# A nanobody on the helical surface of Lrub_2460

The surface covered by the nanobody was a mostly helical patch of Lrub_2460, a UPF0125 protein from Legionella. It presented an isoleucine, a tyrosine and a proline among several glutamines, a serine and an aspartate. All structures, and all judgments of whether a substitution helped or harmed binding, were computed rather than measured.

Target sequence: MLFVIGPRPCMVNVEIIYMDDAGGVFHKKLTLPSGASVGDAVSQSQLYIQYPETQQLPLGIFSKPVTTATRLREGDRIEVYRPLTIDPKQKRRERAKHAGGRNRQRG

Starting nanobody: QLQLVESGGGLVQPGGSLRLSCEASGFTFRILTTGWYRQAPGKQRELVAYINSKGEINYADSVKGRFTISRDNAKNTVYLQMNSLRPEDTAIYYCAKLVETSSGTIRLYWGKGTPVTVSS

Predicted structure:
């Protein structure tokens, strides 16, 4: 194993955490290029592939809301939130498909 | 915009084979991962296999050794070769693609599904 000495300005180390409604925990630690986004971490972790419904859930870093476009910093912990009052019915309310789009602002 | 067209489903006898195709067309920004899912009547949808942009592949335990996912980037097509088919493989098979949009957001897009029936 090669051992890299000193800082690597081109990489950041982050993690992503999701607690599903059955009490399971999805937890991945990731190394990504500097400048990577939350979306890159979501993609590399396979979160949306393994839990497609998480695409509809809010994301945060240290309790601040983020989007998949948000840039990552060293040590960021991405959290997928499942609000206690939200269930499949709220997913339907957030959808704008019958109103011409998927943007909640229109539905 | 992004359109996913699945094909290759049908009726086949146990032990038979089918090859499913997921062809992407229309304007896309960047496709990151393509997955195959299936849903049998009365069952939850389950992930079958995926292939990411680096070519890394994962299979559900129930299909390992029987199914093979592959990609043809020139045709924007991902395939699922299904061999040694069993009645329990009967389901509607869905393609999904994880896509990076121009704003840098990540969206999962779904095909309409292609039915596969394995029966004698």
């Amino acid at each position: 194993m090669l051992f890299v000495i000193g800082p690597r300005p081109c990489m950041v180390n982050v993690e992503i955490i999701y607690m599903d409604d059955a009490g399971g925990v999805f937890h991945k630690k990731l190394t990504l290029p500097s400048g990577a986004s939350v979306g890159d971490a979501v993609s590399q972790s396979q979160l949306y592939i393994q839990y497609p419904e998480t695409q509809q859930l809010p994301l945060g870093i240290f309790s601040k809301p983020v989007t998949t476009a948000t840039r990552l910093r060293e040590g960021d912990r991405i959290e997928v939130y499942r609000p206690l009052t939200i269930d499949p019915k709220q997913k339907r309310r957030e959808r704008a498909k019958h109103a011409g789009g998927r943007n909640r602002q229109r539905g | 915009q992004l359109q996913l067209v699945e094909s290759g489903g049908g009726l086949v006898q146990p032990g038979g084979s089918l090859r499913l195709s997921c062809e992407a067309s229309g304007f896309t920004f960047r496709i990151l991962t393509t997955g195959w899912y299936r849903q049998a009547p009365g069952k939850q949808r389950e992930l079958v296999a995926y292939i990411n942009s680096k070519g890394e592949i994962n299979y559900a335990d129930s299909v390992k050794g029987r199914f093979t996912i592959s990609r043809d980037n020139a045709k924007n097509t991902v395939y699922l070769q299904m061999n040694s088919l069993r009645p329990e493989d009967t389901a509607i098979y869905y393609c999904a693609k994880l896509v990076e949009t121009s704003s840098g957001t990540i969206r999962l897009y779904w095909g309409k599904g292609t039915p596969v029936t394995v029966s004698s």

Residues are numbered sequentially along each chain, not by an antibody scheme. They belong to the binder unless marked as the target's.

## CDR1 and CDR3 against the helices

The first variant combined Thr33→Arg in CDR1 with Leu98→Gly, Ser103→Tyr and Gly104→Asn in CDR3. Thr33 had rested on target Ile49, and Leu98 on target Ser43 and Tyr48. Ser103 had no lasting contact, and Gly104 grazed target Thr68. With these substitutions present, the binder's hold was predicted to loosen greatly. No reliable pose emerged, possibly because arginine crowded the interface or glycine left a hollow.

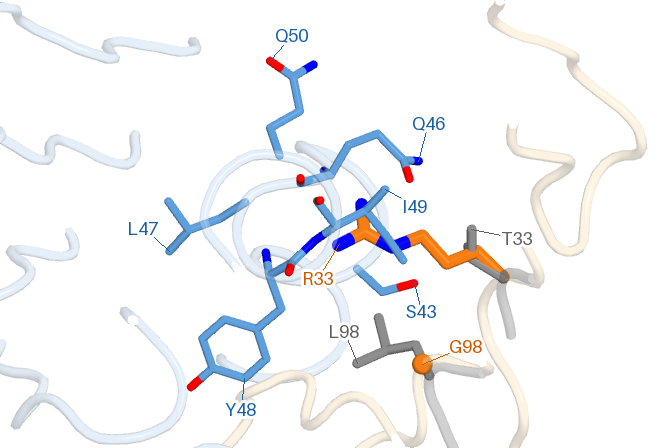
Overlay of Thr33→Arg and Leu98→Gly near target Ser43, Tyr48 and Ile49, with old side chains gray, new ones orange and target residues blue. Here and below, any dashes link polar atoms that lie close in one sampled model; a bond that most other predictions lack is treated as absent in the text.

Thr33→Ser came next, with Glu100→Tyr, Ile106→Asn and Leu108→Asn. Glu100 had lain near the like charge of target Asp40, and Ile106 against target Gly39, Tyr48 and Thr68. Leu108 had covered target Pro52 and made a backbone hydrogen bond to target Gln55. According to the model, this set likely diminished binding severely. The binder could not be placed with confidence, perhaps because polar amides had replaced two nonpolar contacts.

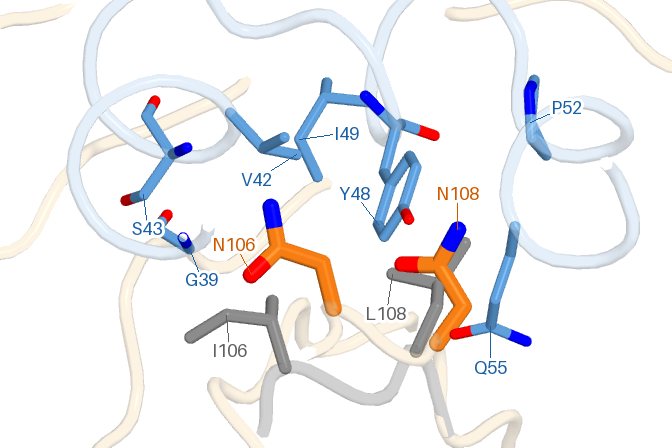
Overlay of Ile106→Asn and Leu108→Asn near target Gly39, Tyr48, Pro52 and Gln55.

## CDR2 over target Gln46 and Ile49

Tyr50→Gln replaced a CDR2 ring that had lain against target Gln46 and Ile49. Should the binder carry it, affinity was expected to fall steeply. No dependable pose remained, suggesting that a flexible amide could not replace the ring's broad face.

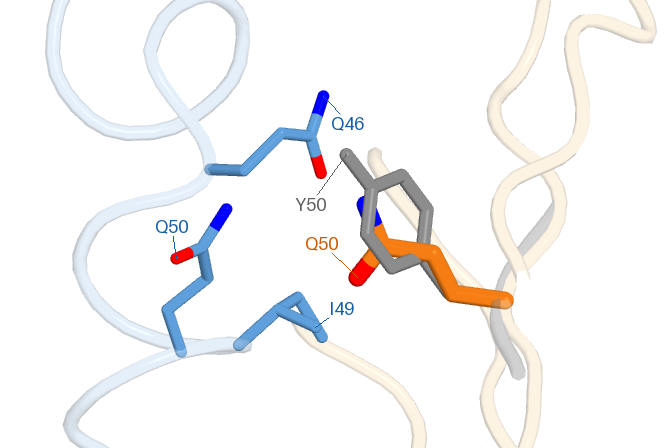
Overlay of Tyr50→Gln near target Gln46, Ile49 and Gln50.

Tyr50→Ile put a branched hydrocarbon at the same contact. The computed call was that binding went far down. The binder's placement was again uncertain, so nonpolar character alone was apparently insufficient.

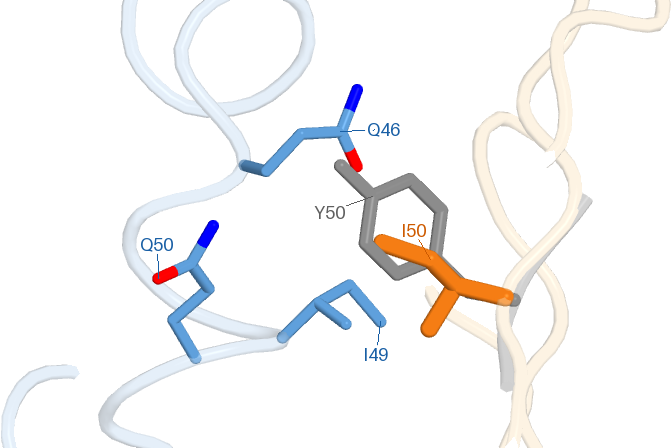
Overlay of Tyr50→Ile near target Gln46, Ile49 and Gln50.

## CDR3 from target Pro52 to Asp40

Leu108→Ala shortened the side chain covering target Pro52. On this substitution, predicted binding suffered badly, and no clear pose was found. Alanine can still make backbone hydrogen bonds, so lost packing against the proline was the likelier cause.

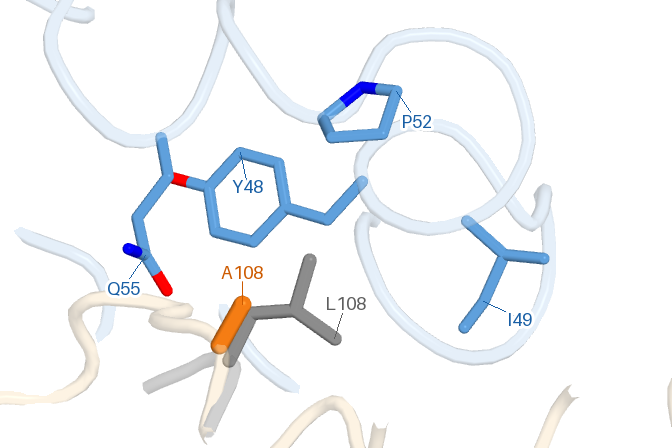
Overlay of Leu108→Ala near target Pro52 and Gln55.

Ile106→Lys and Leu108→Asp introduced charges where the old residues had met target Tyr48 and Pro52. This binder was modelled as a far weaker hit than the running best, still the starting design. It had no reliable pose, plausibly because charged groups are costly to strip of water against nonpolar surfaces.

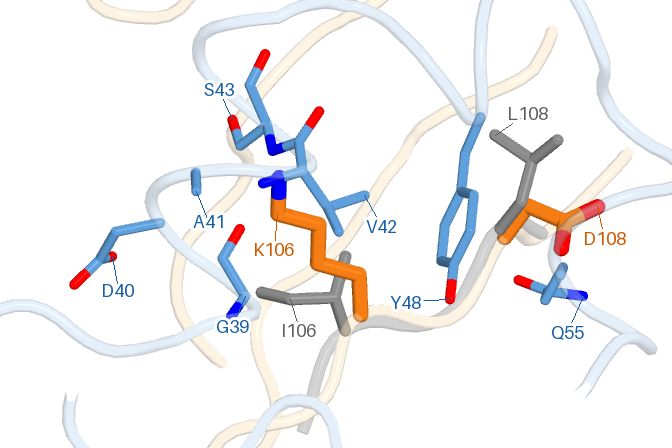
Overlay of Ile106→Lys and Leu108→Asp near target Gly39, Asp40, Tyr48 and Gln55.

Glu100→Arg reversed the charge beside target Asp40, while Ile106→Leu reshaped the side chain on target Gly39, Tyr48 and Thr68. Provided both were present, the hold was predicted to tighten, and this variant became the running best. In a shifted pose, Arg100 formed a salt bridge with target Asp40, Leu106 met target Gly39, Val42 and Tyr48, and Leu98 lost contact with target Ser43. Turning repulsion into attraction was a plausible explanation, although neither substitution was tested alone.

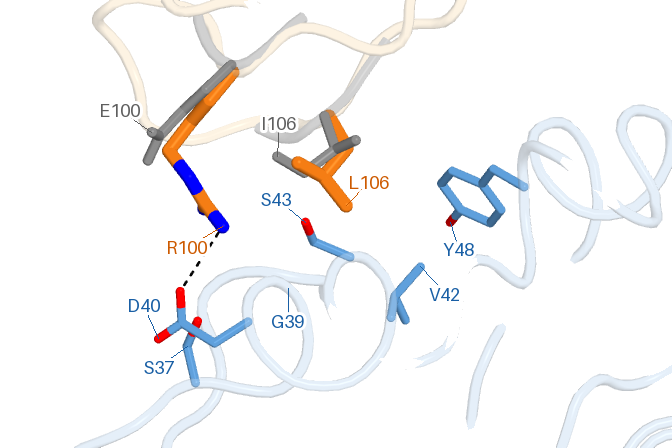
Overlay of Glu100→Arg and Ile106→Leu near target Gly39, Asp40, Val42 and Tyr48.

## The three loops around target Tyr48 and Ile49

Thr33→His, Tyr50→Val, Leu98→Phe and Leu106→Trp were made together. In the running best, Thr33 hydrogen-bonded to target Gln46 and shared target Ile49 with Tyr50, while both leucines touched target Tyr48. From what the model said, the combination likely diminished binding greatly. No trustworthy pose resulted; three new rings may have overfilled the interface while valine left a gap.

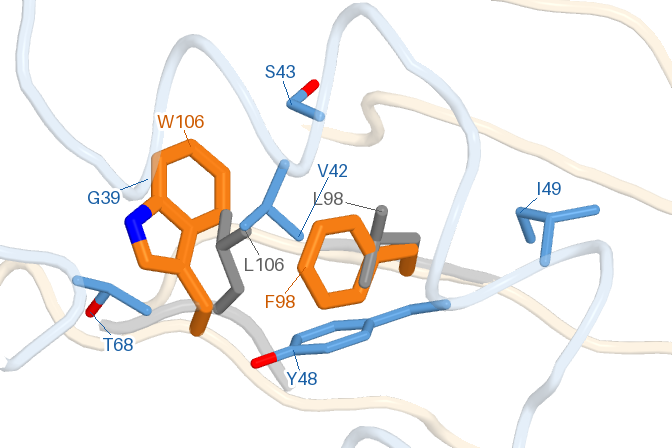
Overlay of Leu106→Trp and Leu98→Phe near target Gly39, Val42, Ser43 and Tyr48.

Another variant joined Leu32→Gln, Tyr50→Phe, Leu98→Val and Arg107→Tyr. Leu32 and Arg107 had only brushed target Ser43 and Gln55, respectively, whereas Tyr50 and Leu98 sat against target Ile49 and Tyr48. If the binder carried all four, its affinity was expected to fall sharply. The pose was unresolved. The missing hydroxyl at 50 or the shorter reach at 98 might have mattered, but the effects could not be separated.

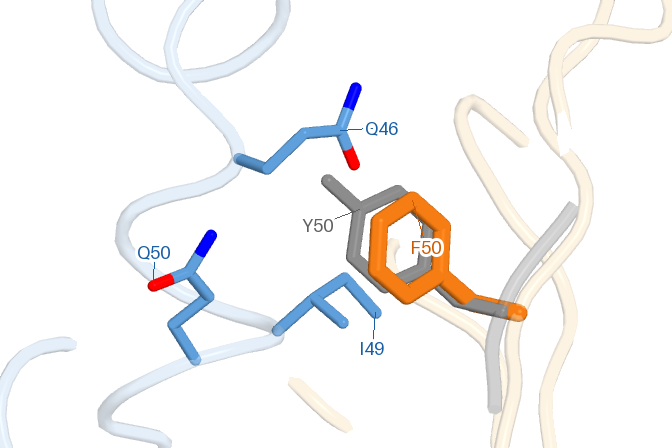
Overlay of Tyr50→Phe near target Gln46, Ile49 and Gln50.

Tyr50→Arg exchanged the ring on target Gln46 and Ile49 for a long cation. Here the prediction put binding far down, with no convincing pose. Like glutamine and isoleucine, arginine probably could not reproduce the fit of tyrosine.

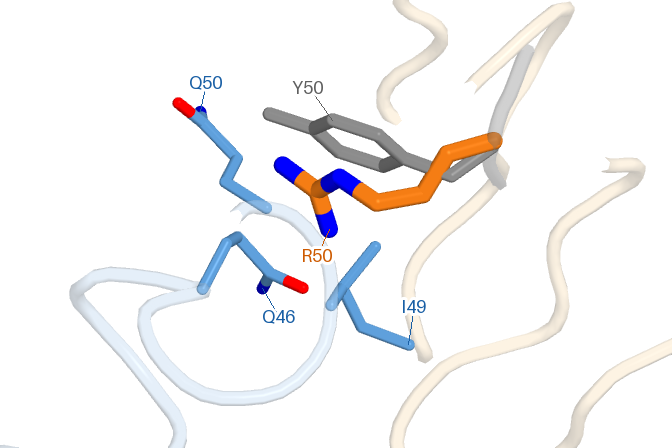
Overlay of Tyr50→Arg near target Gln46, Ile49 and Gln50.

Thr33→Val, Asn52→Thr, Arg100→Asn and Thr105→Asn followed. Thr33 and Arg100 had made the polar links to target Gln46 and Asp40, while Asn52 and Thr105 skimmed target Gln46 and Thr68. As for this set, modelled binding suffered. The pose shifted, and Val33 stayed on target Ile49 without the hydrogen bond. Asn100 found no stable partner, and the two light contacts persisted. Losing both polar links probably explained the decline.

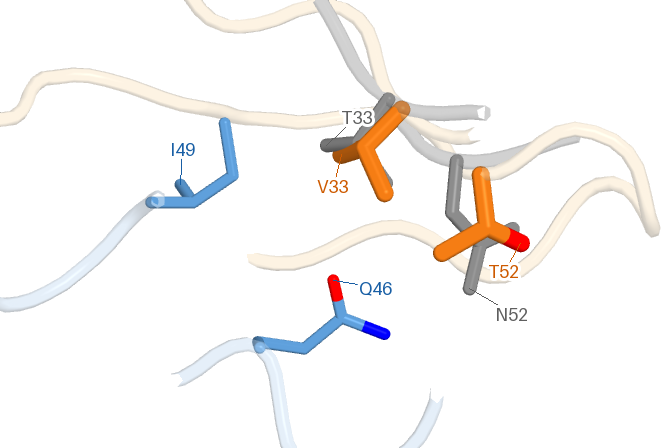
Close-up of Thr33→Val and Asn52→Thr near target Gln46 and Ile49.

Leu106→Glu placed an acid where leucine had met target Gly39, Val42 and Tyr48. The resulting binder was a far weaker predicted hit than the running best. It lacked a dependable pose, presumably because a carboxylate suited neither this largely nonpolar patch nor nearby target Asp40.

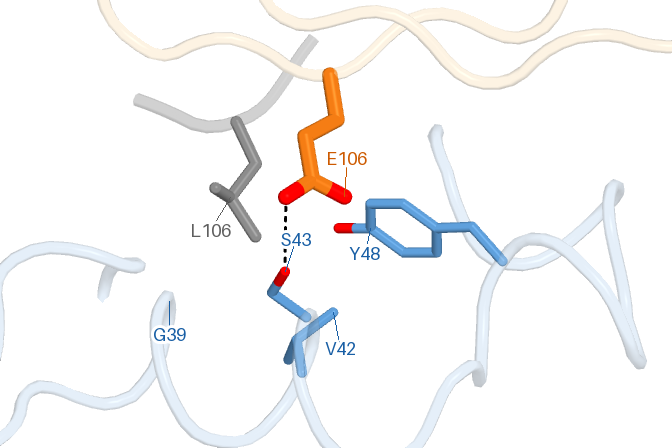
Close-up of Leu106→Glu near target Gly39, Val42, Ser43 and Tyr48.

## The loop margins and the contacts beside them

Lys54→Gly removed a CDR2 side chain that had no persistent contact with the target. With glycine present, the hold was predicted to tighten, and the substitution joined the running best. Gly54 made no lasting contact either, so the contacts did not explain the gain. Glycine may have eased the turn of the loop.

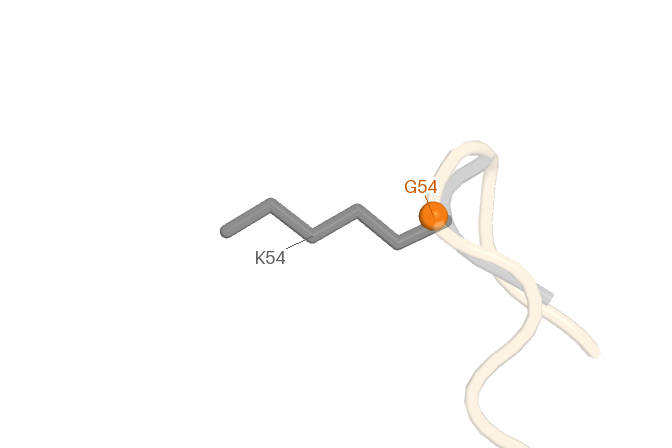
Close-up of Lys54→Gly, with no target residue near enough to be drawn.

Thr33→Val, now alone, swapped a hydroxyl for a methyl in the residue that hydrogen-bonded to target Gln46 and touched target Ile49. By the model's account, it likely diminished binding greatly, and no reliable pose remained. The two residues are similar in shape, which pointed to the hydroxyl as important. Valine had allowed a pose in the earlier combination, so the size of its penalty seemed to depend on context.

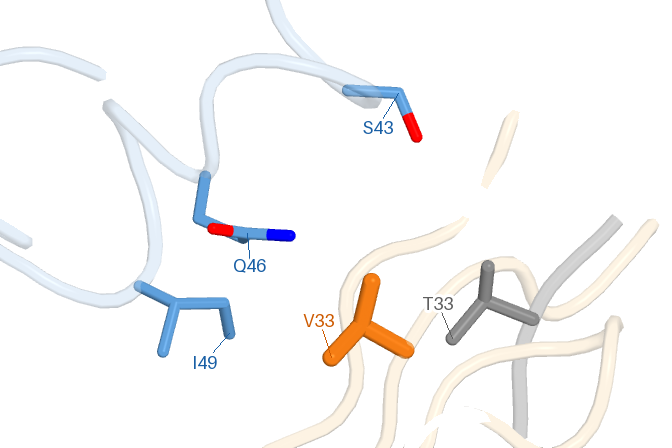
Close-up of Thr33→Val near target Ser43, Gln46 and Ile49.

Leu32→Ile, Gly104→Lys and Arg107→Leu altered glancing contacts with target Ser43, Thr68 and Gln55, and were joined by Leu106→Val over target Gly39, Val42 and Tyr48. Should the binder carry these, its affinity was expected to drop steeply. Ile32 settled on target Ser43, and Lys104 made a backbone hydrogen bond to target Thr68 and touched target Ala69. Leu107 still grazed target Gln55, but Val106 kept only target Gly39. The new peripheral contacts apparently could not compensate for the shorter reach at 106.

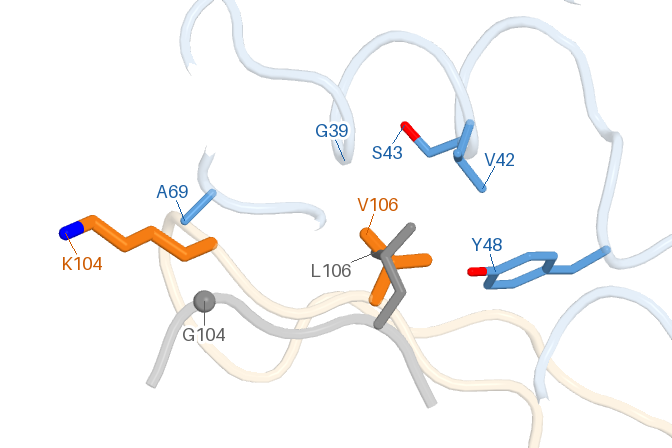
Close-up of Leu106→Val and Gly104→Lys near target Gly39, Val42, Tyr48 and Ala69.

Phe29→Gly, Asn52→Thr, Thr101→Ser and Ser102→Pro spanned all three loops. Asn52 had brushed target Gln46, and the others had no consistent contact. The computed call was that binding went up, and all four were carried forward. Their own contacts were unchanged, but Leu98 regained target Ser43. Altered loop shape, perhaps stiffening by proline, could have contributed, though no single substitution could be credited.

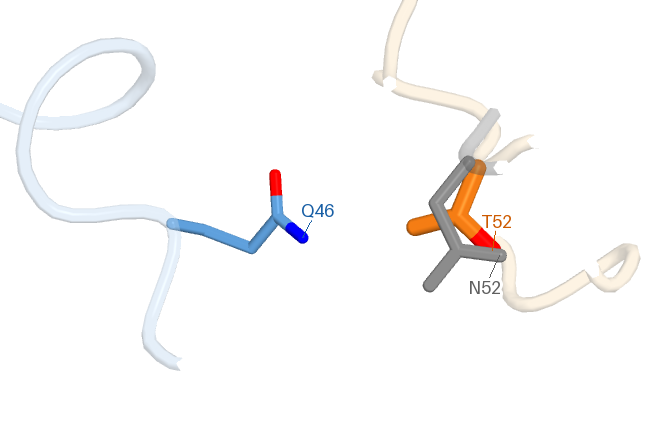
Close-up of Asn52→Thr near target Gln46.

Leu32→Met, Tyr50→Asn, Leu98→Ala and Arg100→Lys were then combined. Leu32 had grazed target Ser43, Tyr50 had covered target Gln46 and Ile49, Leu98 had met target Ser43 and Tyr48, and Arg100 had paired with target Asp40. On these changes, predicted binding suffered heavily, and the binder could not be reliably placed. Lysine preserved the charge, making lost packing at 50 and 98 the likelier cause.

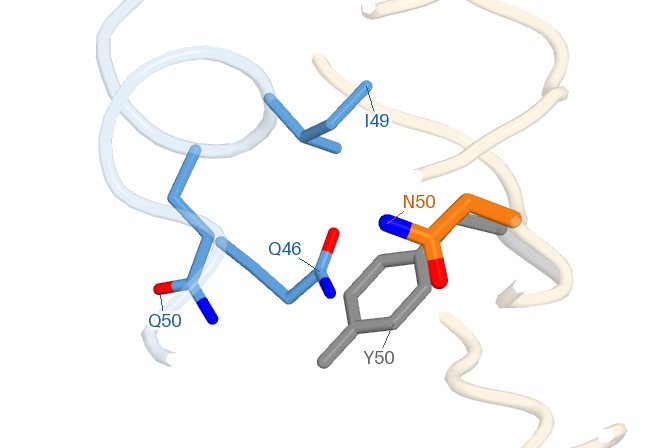
Overlay of Tyr50→Asn near target Gln46, Ile49 and Gln50.

## The whole interface

The best design overall carried Phe29→Gly, Asn52→Thr, Lys54→Gly, Glu100→Arg, Thr101→Ser, Ser102→Pro and Ile106→Leu. It was predicted to bind far better than the start, with moderate confidence in the modelled interface.

Final nanobody: QLQLVESGGGLVQPGGSLRLSCEASGFTGRILTTGWYRQAPGKQRELVAYITSGGEINYADSVKGRFTISRDNAKNTVYLQMNSLRPEDTAIYYCAKLVRSPSGTLRLYWGKGTPVTVSS

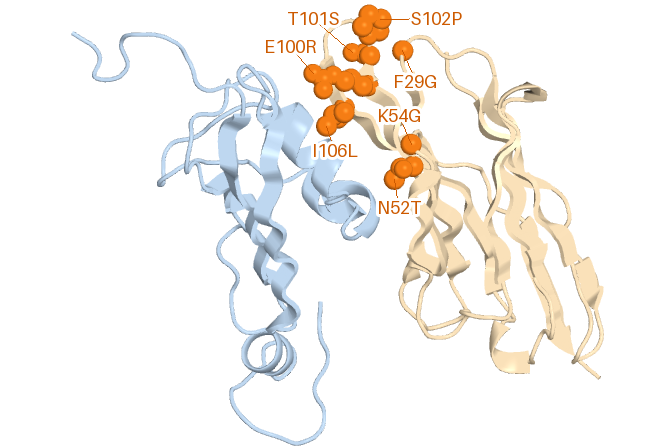
The whole final complex, with the target pale blue, the binder pale orange and side chains that differ from the start as orange spheres.

The predictions favored close packing over the target's helices, supported by polar links. On target Gln46 and Ile49, they favored the aromatic Tyr50 and the small, hydrogen-bonding Thr33. In CDR3, they favored leucine-sized nonpolar side chains at 98 and 106 around target Tyr48 and at 108 over target Pro52, with a positive arginine at 100 facing target Asp40. Framework Tyr37, Leu47 and Trp110 covered target Ile49, Gln50 and Pro52 between them, and Tyr37 hydrogen-bonded to the backbone of target Ile49, but these three were never varied.

The predictions disfavored replacing Tyr50, removing the hydroxyl at 33, shortening Leu108 and putting a charge at 106. Every combination that resized Leu98 or Leu106 also fared poorly. Apart from the paired change at 100 and 106, the predicted gains came from loop positions with little or no contact with the target, while the central contacts were kept intact.